Variants of a minibinder against SsrA-binding protein

The target was SsrA-binding protein from Malacoplasma penetrans.

Target sequence: MKILVVNKKLHFNYEVLEKIEAGIELKGVEVKSIHLNNANISDSYVIFKRNEAYILNMNIAPYSHGNIYNVDPLRTRKLLLHKNEIIKYQMRIKKESLTMVPSKIYWRKNKLKVEIALAKGKKQFDKRQTIKDRDNSREARKHIRV

Starting binder, the first baseline: SEQEAKNQAQLQMFRELHEQAGEDLDKRQAVLDFLLNEINAYSDEMSDKFYEQMVELAAEFRRLNKELAEAQAAAQ

The predicted pose of the binder on its target:
């Protein structure tokens, strides 16, 4: 296993609960850029939609010899996860108010893999205060329990 | 429509939360995490249009947070 990119902000922003390995769909020029360590995942995040997983805001710099094959450095990329894993983690995210962010990109068995972390933000936002503020502007609602 | 009005109110709520965080990067990060949690928890119940609006808002918050962090670092 050869680590190529690390999320340097992971443990500053998050308490990591679980880590899993995913595949990632990349263009050939993007693979070459990652092997040169020319990618940044510290501001990226994982989104689920219709039993698919995507990584957004991952910056893969253009490969210098890529010419006409270079693509948008910030394009959305599909993560390769089993459907049952996606369903499982979406349910946990909803129940436990979690998020999912990439931890690292590495080379294993001649394929690029992404480690993604199921994580809880260290800087918690109190949703109850937001609900209370809206209800105070409409005082008739302050007795409704959420 | 009624659903469209509810969707726009939710987007506005997130914008207001981010504005209220001001220059507090920790609070800004918490708002972004809250938005990302809402997207992931309810993505399959969103219309395609609303989903795209929520994802675009998350991208905007990420960009704004990064710009502030860079400005604060440069001021040291």
């Amino acid at each position: 296993m050869k680590i190529l990119v690390v999320n340097k902000k992971l443990h500053f922003n998050y308490e990591v609960l679980e880590k899993i390995e995913a595949g990632i769909e990349l263009k050939g020029v993007e693979v070459k850029s990652i092997h040169l360590n020319n990618a940044n995942i510290s501001d990226s995040y994982v989104i689920f939609k219709r039993n698919e997983a995507y990584i957004l805001n991952m910056n893969i710099a253009p490969y210098s010899h890529g010419n006409i094959y270079n693509v948008d450095p910030l394009r959305t990329r599909k993560l390769l996860l089993h459907k049952n894993e996606i369903i499982k983690y979406q349910m946990r995210i909803k129940k436990e108010s979690l998020t999912m962010v990439p931890s690292k990109i590495y080379w294993r068995k001649n394929k690029l893999k992404v480690e993604i972390a199921l994580a809880k933000g260290k800087k918690q936002f109190d949703k109850r205060q937001t609900i209370k503020d809206r209800d105070n502007s409409r005082e008739a609602r302050k007795h409704i329990r959420v | 429509s009624e659903q469209e009005a509810k969707n726009q109110a939710q987007l506005q709520m997130f914008r207001e939360l981010h504005e209220q965080a001001g220059e507090d990067l920790d609070k800004r990060q918490a708002v972004l995490d809250f938005l990302l949690n809402e997207i992931n928890a309810y993505s399959d119940e969103m219309s395609d249009k609303f989903y795209e609006q929520m994802v675009e808002l998350a991208a905007e918050f990420r960009r704004l947070n990064k710009e502030l962090a860079e400005a604060q670092a440069a001021a040291q």

All structures and outcomes here were computed, and none was checked by experiment.

1. D33→Y/R62→N changed two charged binder residues. D33 on helix 2 had hydrogen-bonded to target Y14, and R62 on helix 3 had formed a salt bridge with target D43. The pair was predicted to be harmless, and the baseline stayed. Y33 bonded to the target's S97 backbone and touched T99, while N62 bonded to target Y45 and the D43 backbone. The new contacts probably offset the old.

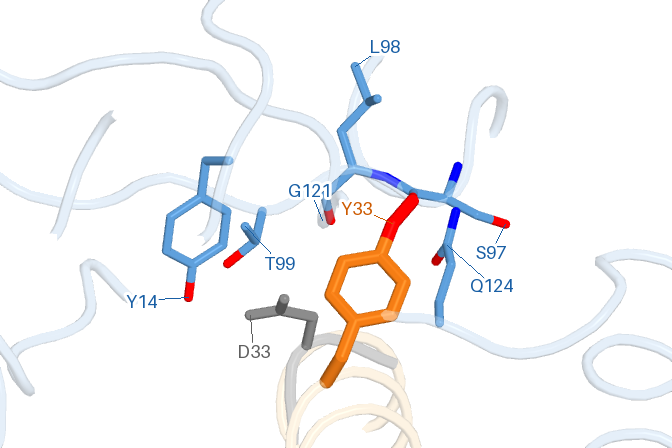
Binder D33→Y, with the old side chain gray, the new one orange, and target residues including Y14, S97 and T99 blue. The close-ups each come from a single predicted structure, whose polar contacts are dashed; some don't hold up in repeat predictions, and the text doesn't count them.

2. F34→W/L36→E altered helix 2, where F34 had rested against target F125 and K127, and L36 against target Y45. This variant came out far behind in the prediction. It could not be placed reliably on the target. Burying a charge beside Y45 may have been costly, though the two mutations were not separated here.

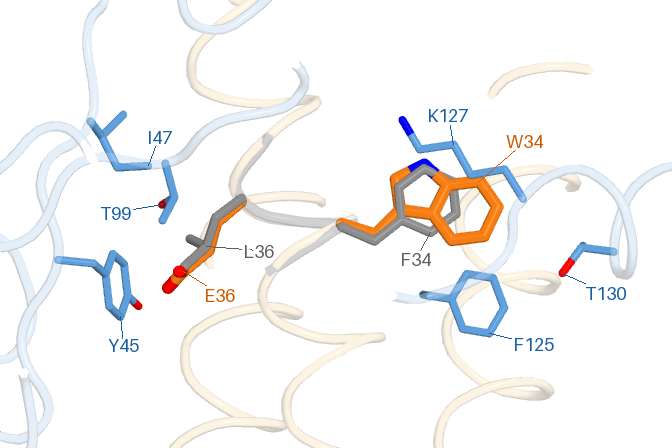
Binder F34→W/L36→E overlaid on the baseline pose, near target Y45, F125 and K127.

3. M13→E/N40→D introduced two acids. M13 on helix 1 had touched target T130, and N40 on helix 2 had hydrogen-bonded to the backbone of target V46 and F48. By the score, the variant was far inferior. No dependable binding mode emerged. Aspartate may have been repelled by backbone carbonyl oxygens, but E13 could also have been responsible.

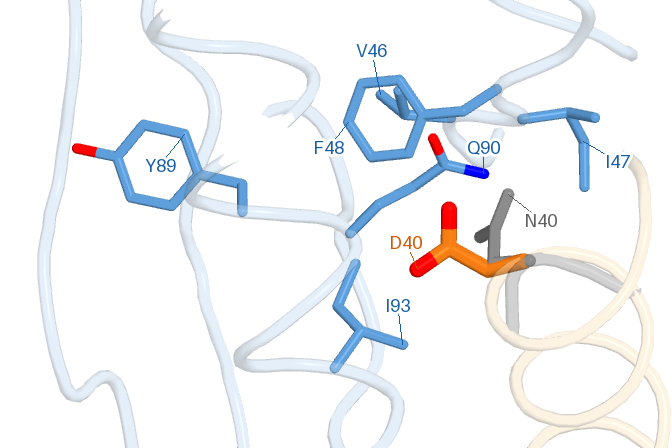
Binder N40→D overlaid on the baseline pose, beside target V46, I47 and F48.

4. N37→L/A58→G replaced a helix 2 asparagine that had bonded to the backbone of target I93 and L98, and a helix 3 alanine that had grazed target Y45. The prediction put this variant far behind. L37 lay against target I93 and S97 without those hydrogen bonds, and G58 made no lasting contact. Unpaired backbone groups, a helix loosened by glycine, or both could explain the drop.

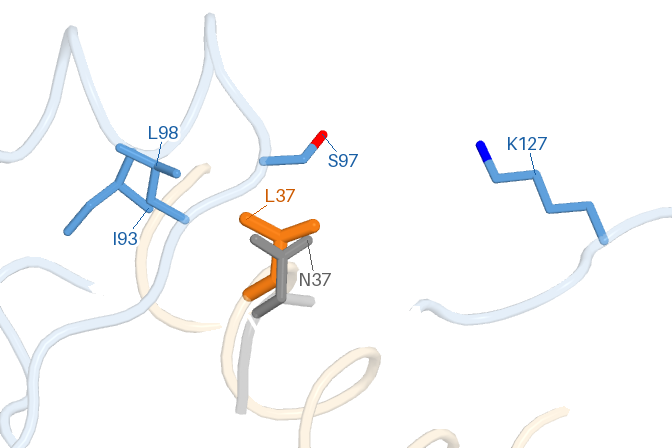
Binder N37→L among target I93, S97, L98 and K127.

5. L36→Y/S43→M enlarged two helix 2 residues. L36 had touched target Y45, while S43 had hydrogen-bonded to target Q90, K49 and the F48 backbone. The combination was predicted to be harmful. The binder shifted, with Y36 against target Y45 and I47, and M43 against target F48 and K49. Added packing apparently failed to replace the serine's polar contacts, although the tyrosine may have shared the blame.

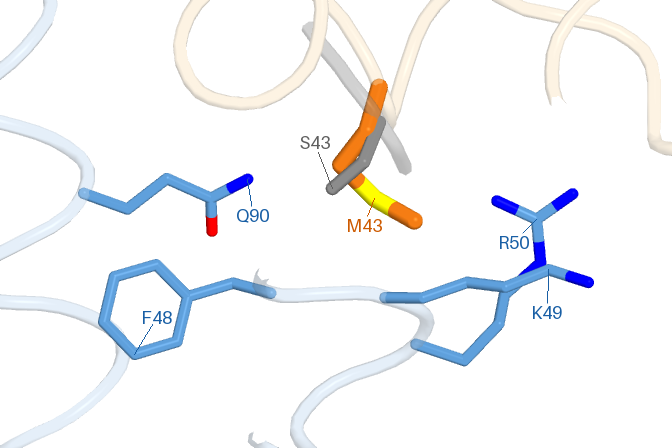
Binder S43→M beside target F48, K49, R50 and Q90.

6. N40→G removed the side chain that had bonded to the target's V46 and F48 backbone and lain against I47. The variant came out about level with the baseline and was not kept. G40 only brushed target Q90 and I93, but binder D44 gained a bond to target Q90, and binder V55 settled against target L56. The asparagine thus seemed dispensable, suggesting that variant 3 had suffered from the charge at position 40 or from M13→E.

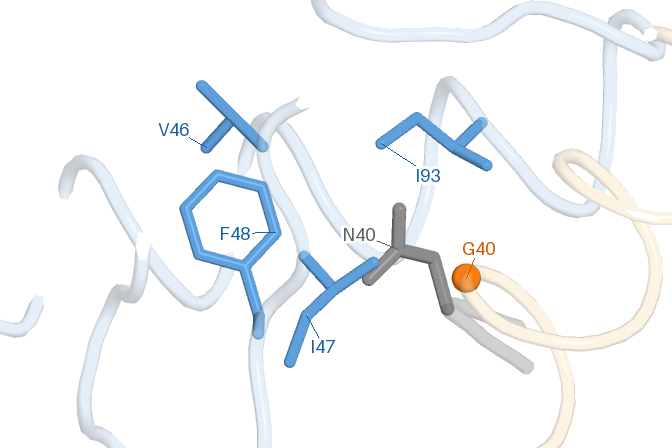
Binder N40→G with target V46, I47, F48 and I93.

7. A30→H/D44→W put rings at two helix 2 sites. A30 had touched target K123, and D44 had bonded to the backbone of target R50. This variant was inferior by the score. W44 lay against target R50 and N51 and bonded to Q90, but H30 held no stable contact, and helix 1 lost some packing against target F125 and T130. The losses at that end of the interface may have outweighed the gains at the other.

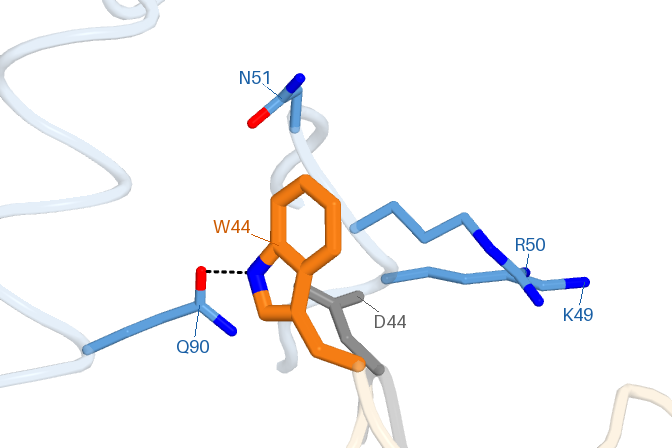
Binder D44→W near target K49, R50, N51 and Q90.

8. V55→W enlarged a helix 3 residue that had only skimmed target Y45 and L56. The mutation was predicted to be very harmful. The binder had no well-defined position afterward, so the gap beside the valine was probably too small for an indole ring.

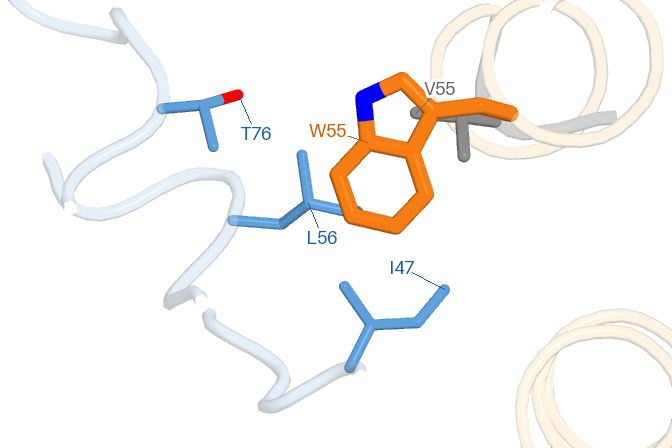
Binder V55→W facing target I47, L56 and T76.

9. A41→W replaced a helix 2 methyl group that had sat against target K94. It came out far behind in the prediction, with no trustworthy model of the complex. Alanine likely allowed a close approach of the helix that tryptophan blocked.

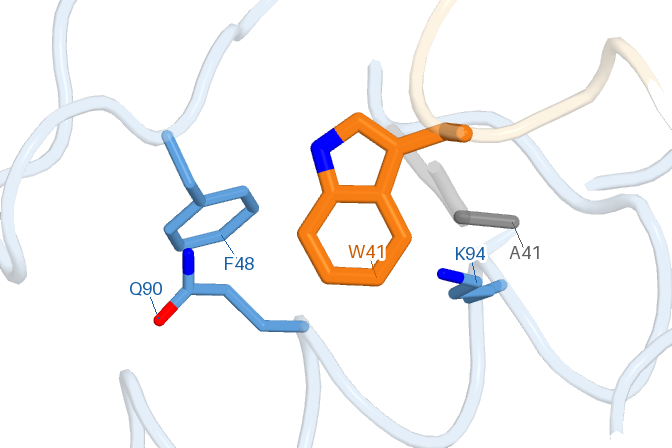
Binder A41→W near target F48, Q90 and K94.

10. Q10→E/H18→Y changed two helix 1 residues that had no persistent contact with the target. The score was essentially unchanged, and the baseline stood. Neither new side chain engaged the target, which probably explained the tolerance.

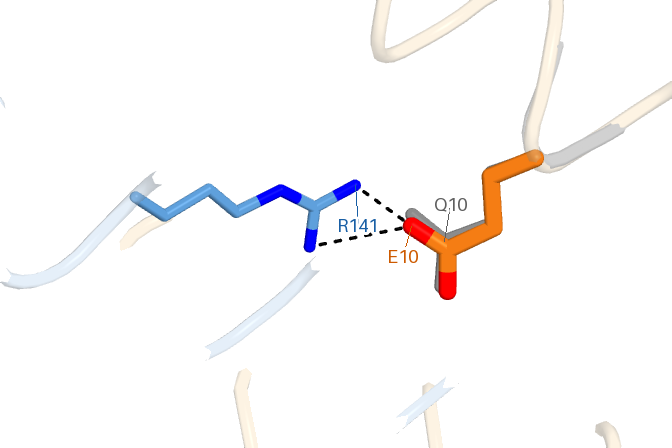
Binder Q10→E with target R141.

11. S43→V/D48→W replaced the serine bonded to target F48, K49 and Q90, along with a helix 3 aspartate paired with target R50. The result was far inferior by the score, and its placement was too uncertain to read contacts from. Losing the hydroxyl, losing the salt bridge or adding bulk could each have contributed.

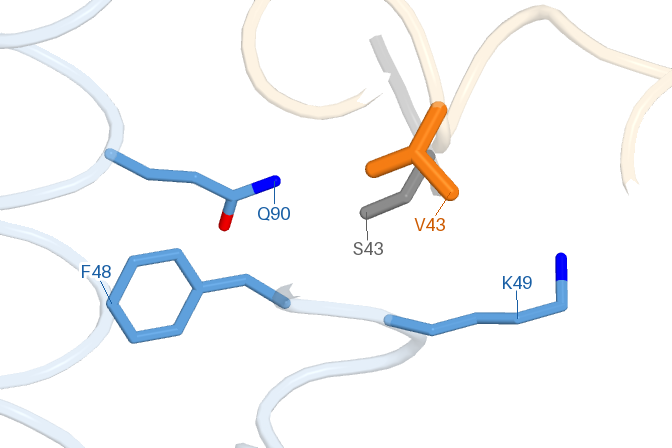
Binder S43→V beside target F48, K49 and Q90.

12. A69→E added an acid late in helix 3, where alanine had made no regular target contact. The variant came out ahead in the prediction and became the baseline. E69 formed a salt bridge with target K9, and the binder shifted. That pairing seemingly outweighed two like-charge approaches, binder E69 near target D43 and binder K66 near target K9.

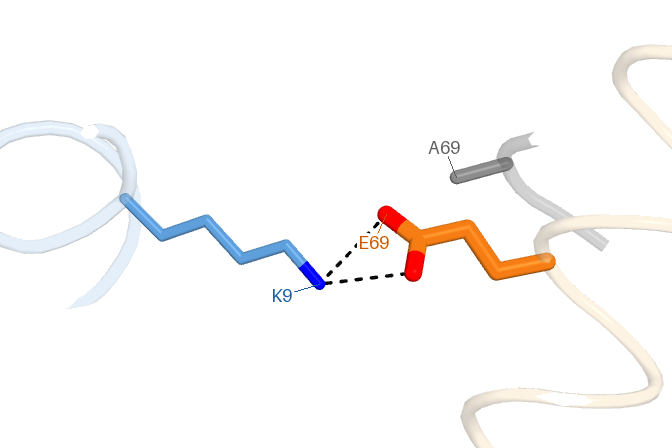
Binder A69→E with target K9.

13. F34→W/V55→L was made with E69 in place. In the shifted pose, F34 had only brushed target Q124, and V55 had grazed target I47 and L56. Superior by the score, this variant became the baseline with both mutations. W34 nestled against target F125, K127, T130 and I131, and L55 against target I47. Helix 1 also gained contacts, including a salt bridge from binder E16 to target R134. The broad indole plausibly filled a surface that phenylalanine had left uncovered. Variant 2 had therefore probably suffered from L36→E, although it also lacked E69.

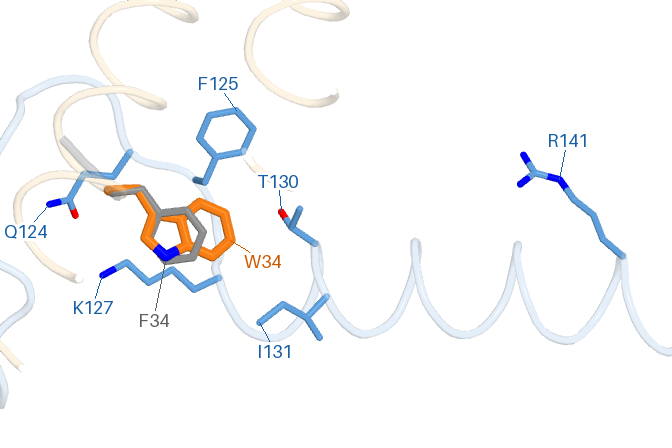
Binder F34→W among target F125, K127, T130 and I131.

14. E52→D/L55→V shortened two helix 3 residues. E52 had no sustained target contact, and L55 had touched target I47. The prediction showed little difference, so the baseline was retained. D52 formed a salt bridge with target K49 and V55 still reached I47, while binder S43 and D44 lost bonds to target K49 and R50, respectively. Tolerance of the restored valine suggested that W34 had supplied most of the preceding gain.

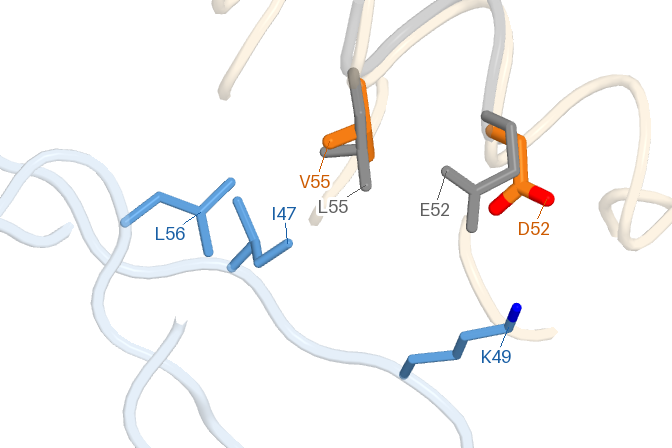
Binder E52→D/L55→V near target I47, K49 and L56.

15. L55→I moved the branch point of the side chain lying against target I47. It was predicted to be harmless but was not carried forward. I55 touched both I47 and L56 of the target, consistent with a site that accepted several medium-sized aliphatic shapes.

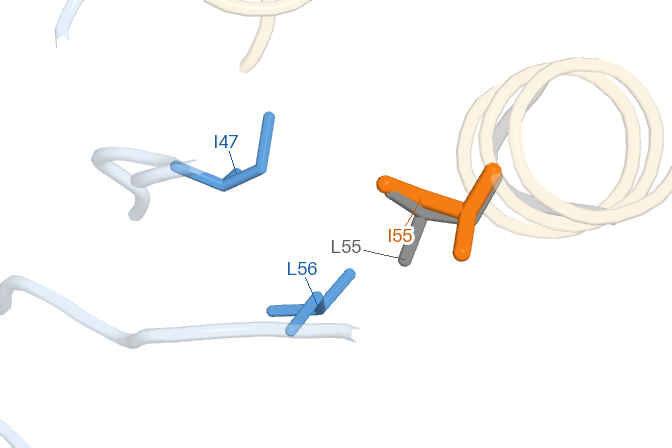
Binder L55→I facing target I47 and L56.

16. A30→M/L55→P changed an alanine tucked against target K123 and F125 and the leucine touching target I47. The pair fell far behind in the prediction, and no credible docked arrangement resulted. Proline could have disrupted helix 3, and methionine could have crowded the close contact on helix 2.

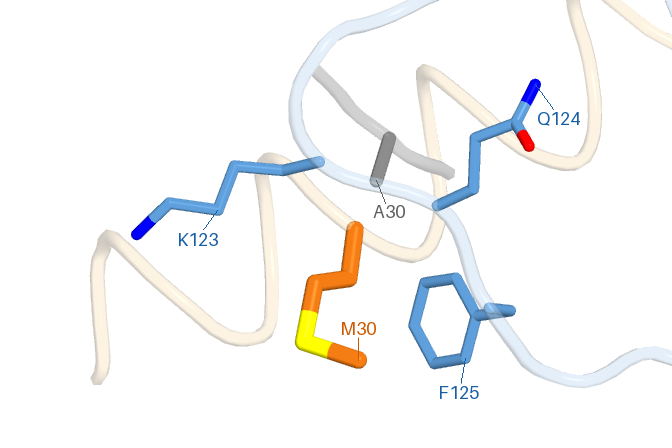
Binder A30→M overlaid on the baseline pose, beside target K123, Q124 and F125.

17. E52→D alone shortened an acid that had held no steady contact with the target. It was about equal by the score and was not adopted. D52 also stayed unengaged this time, while binder D48 paired with target K49. This neutral result made it unlikely that D52 had masked a cost of valine in variant 14, strengthening the case for W34.

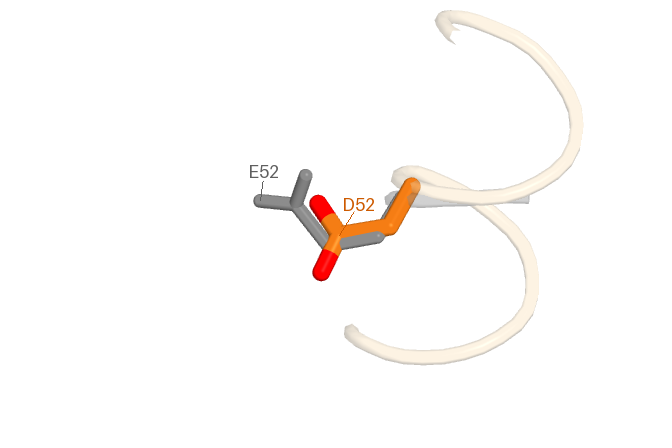
Binder E52→D, with no target residue close enough to be drawn.

The best design was variant 13, carrying F34→W/V55→L/A69→E. It came out far ahead of the start in the prediction, with a confidently modelled interface.

Final sequence: SEQEAKNQAQLQMFRELHEQAGEDLDKRQAVLDWLLNEINAYSDEMSDKFYEQMLELAAEFRRLNKELEEAQAAAQ

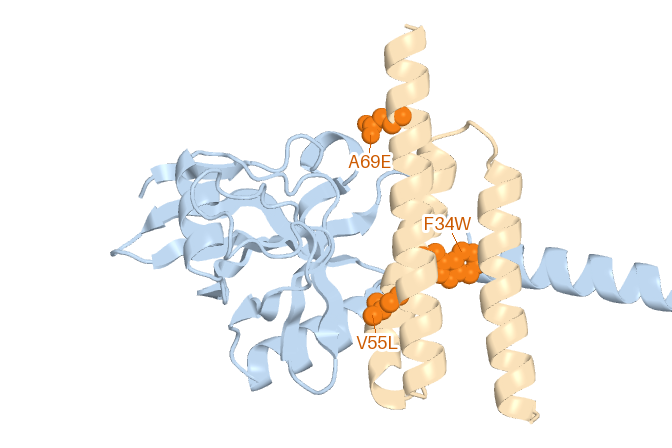
The final complex, with the target pale blue, the binder pale orange and the F34→W/V55→L/A69→E side chains as orange spheres.

The predictions favored an interface centered on binder helix 2 and supported by both other helices. The clearest gains came from a large aromatic at binder position 34, against target F125, K127, T130 and I131, and an acid at 69, within reach of target K9. Binder position 41 suited a small residue beside target K94, and position 55 suited valine, leucine or isoleucine against target I47. Tryptophan at either site was strongly disfavored.

On the weaker evidence of paired mutations, the predictions also favored keeping binder A30 small, L36 aliphatic, and N37 and S43 able to hydrogen-bond to the target backbone. Binder positions 10, 18, 33, 52 and 62 tolerated the substitutions tried, and 40 tolerated glycine. Acids at 13, 36 or 40, tryptophan at 44 or 48, and proline or glycine within helix 3 appeared only in variants that fell behind, so the predictions favored avoiding them, though none was tested alone.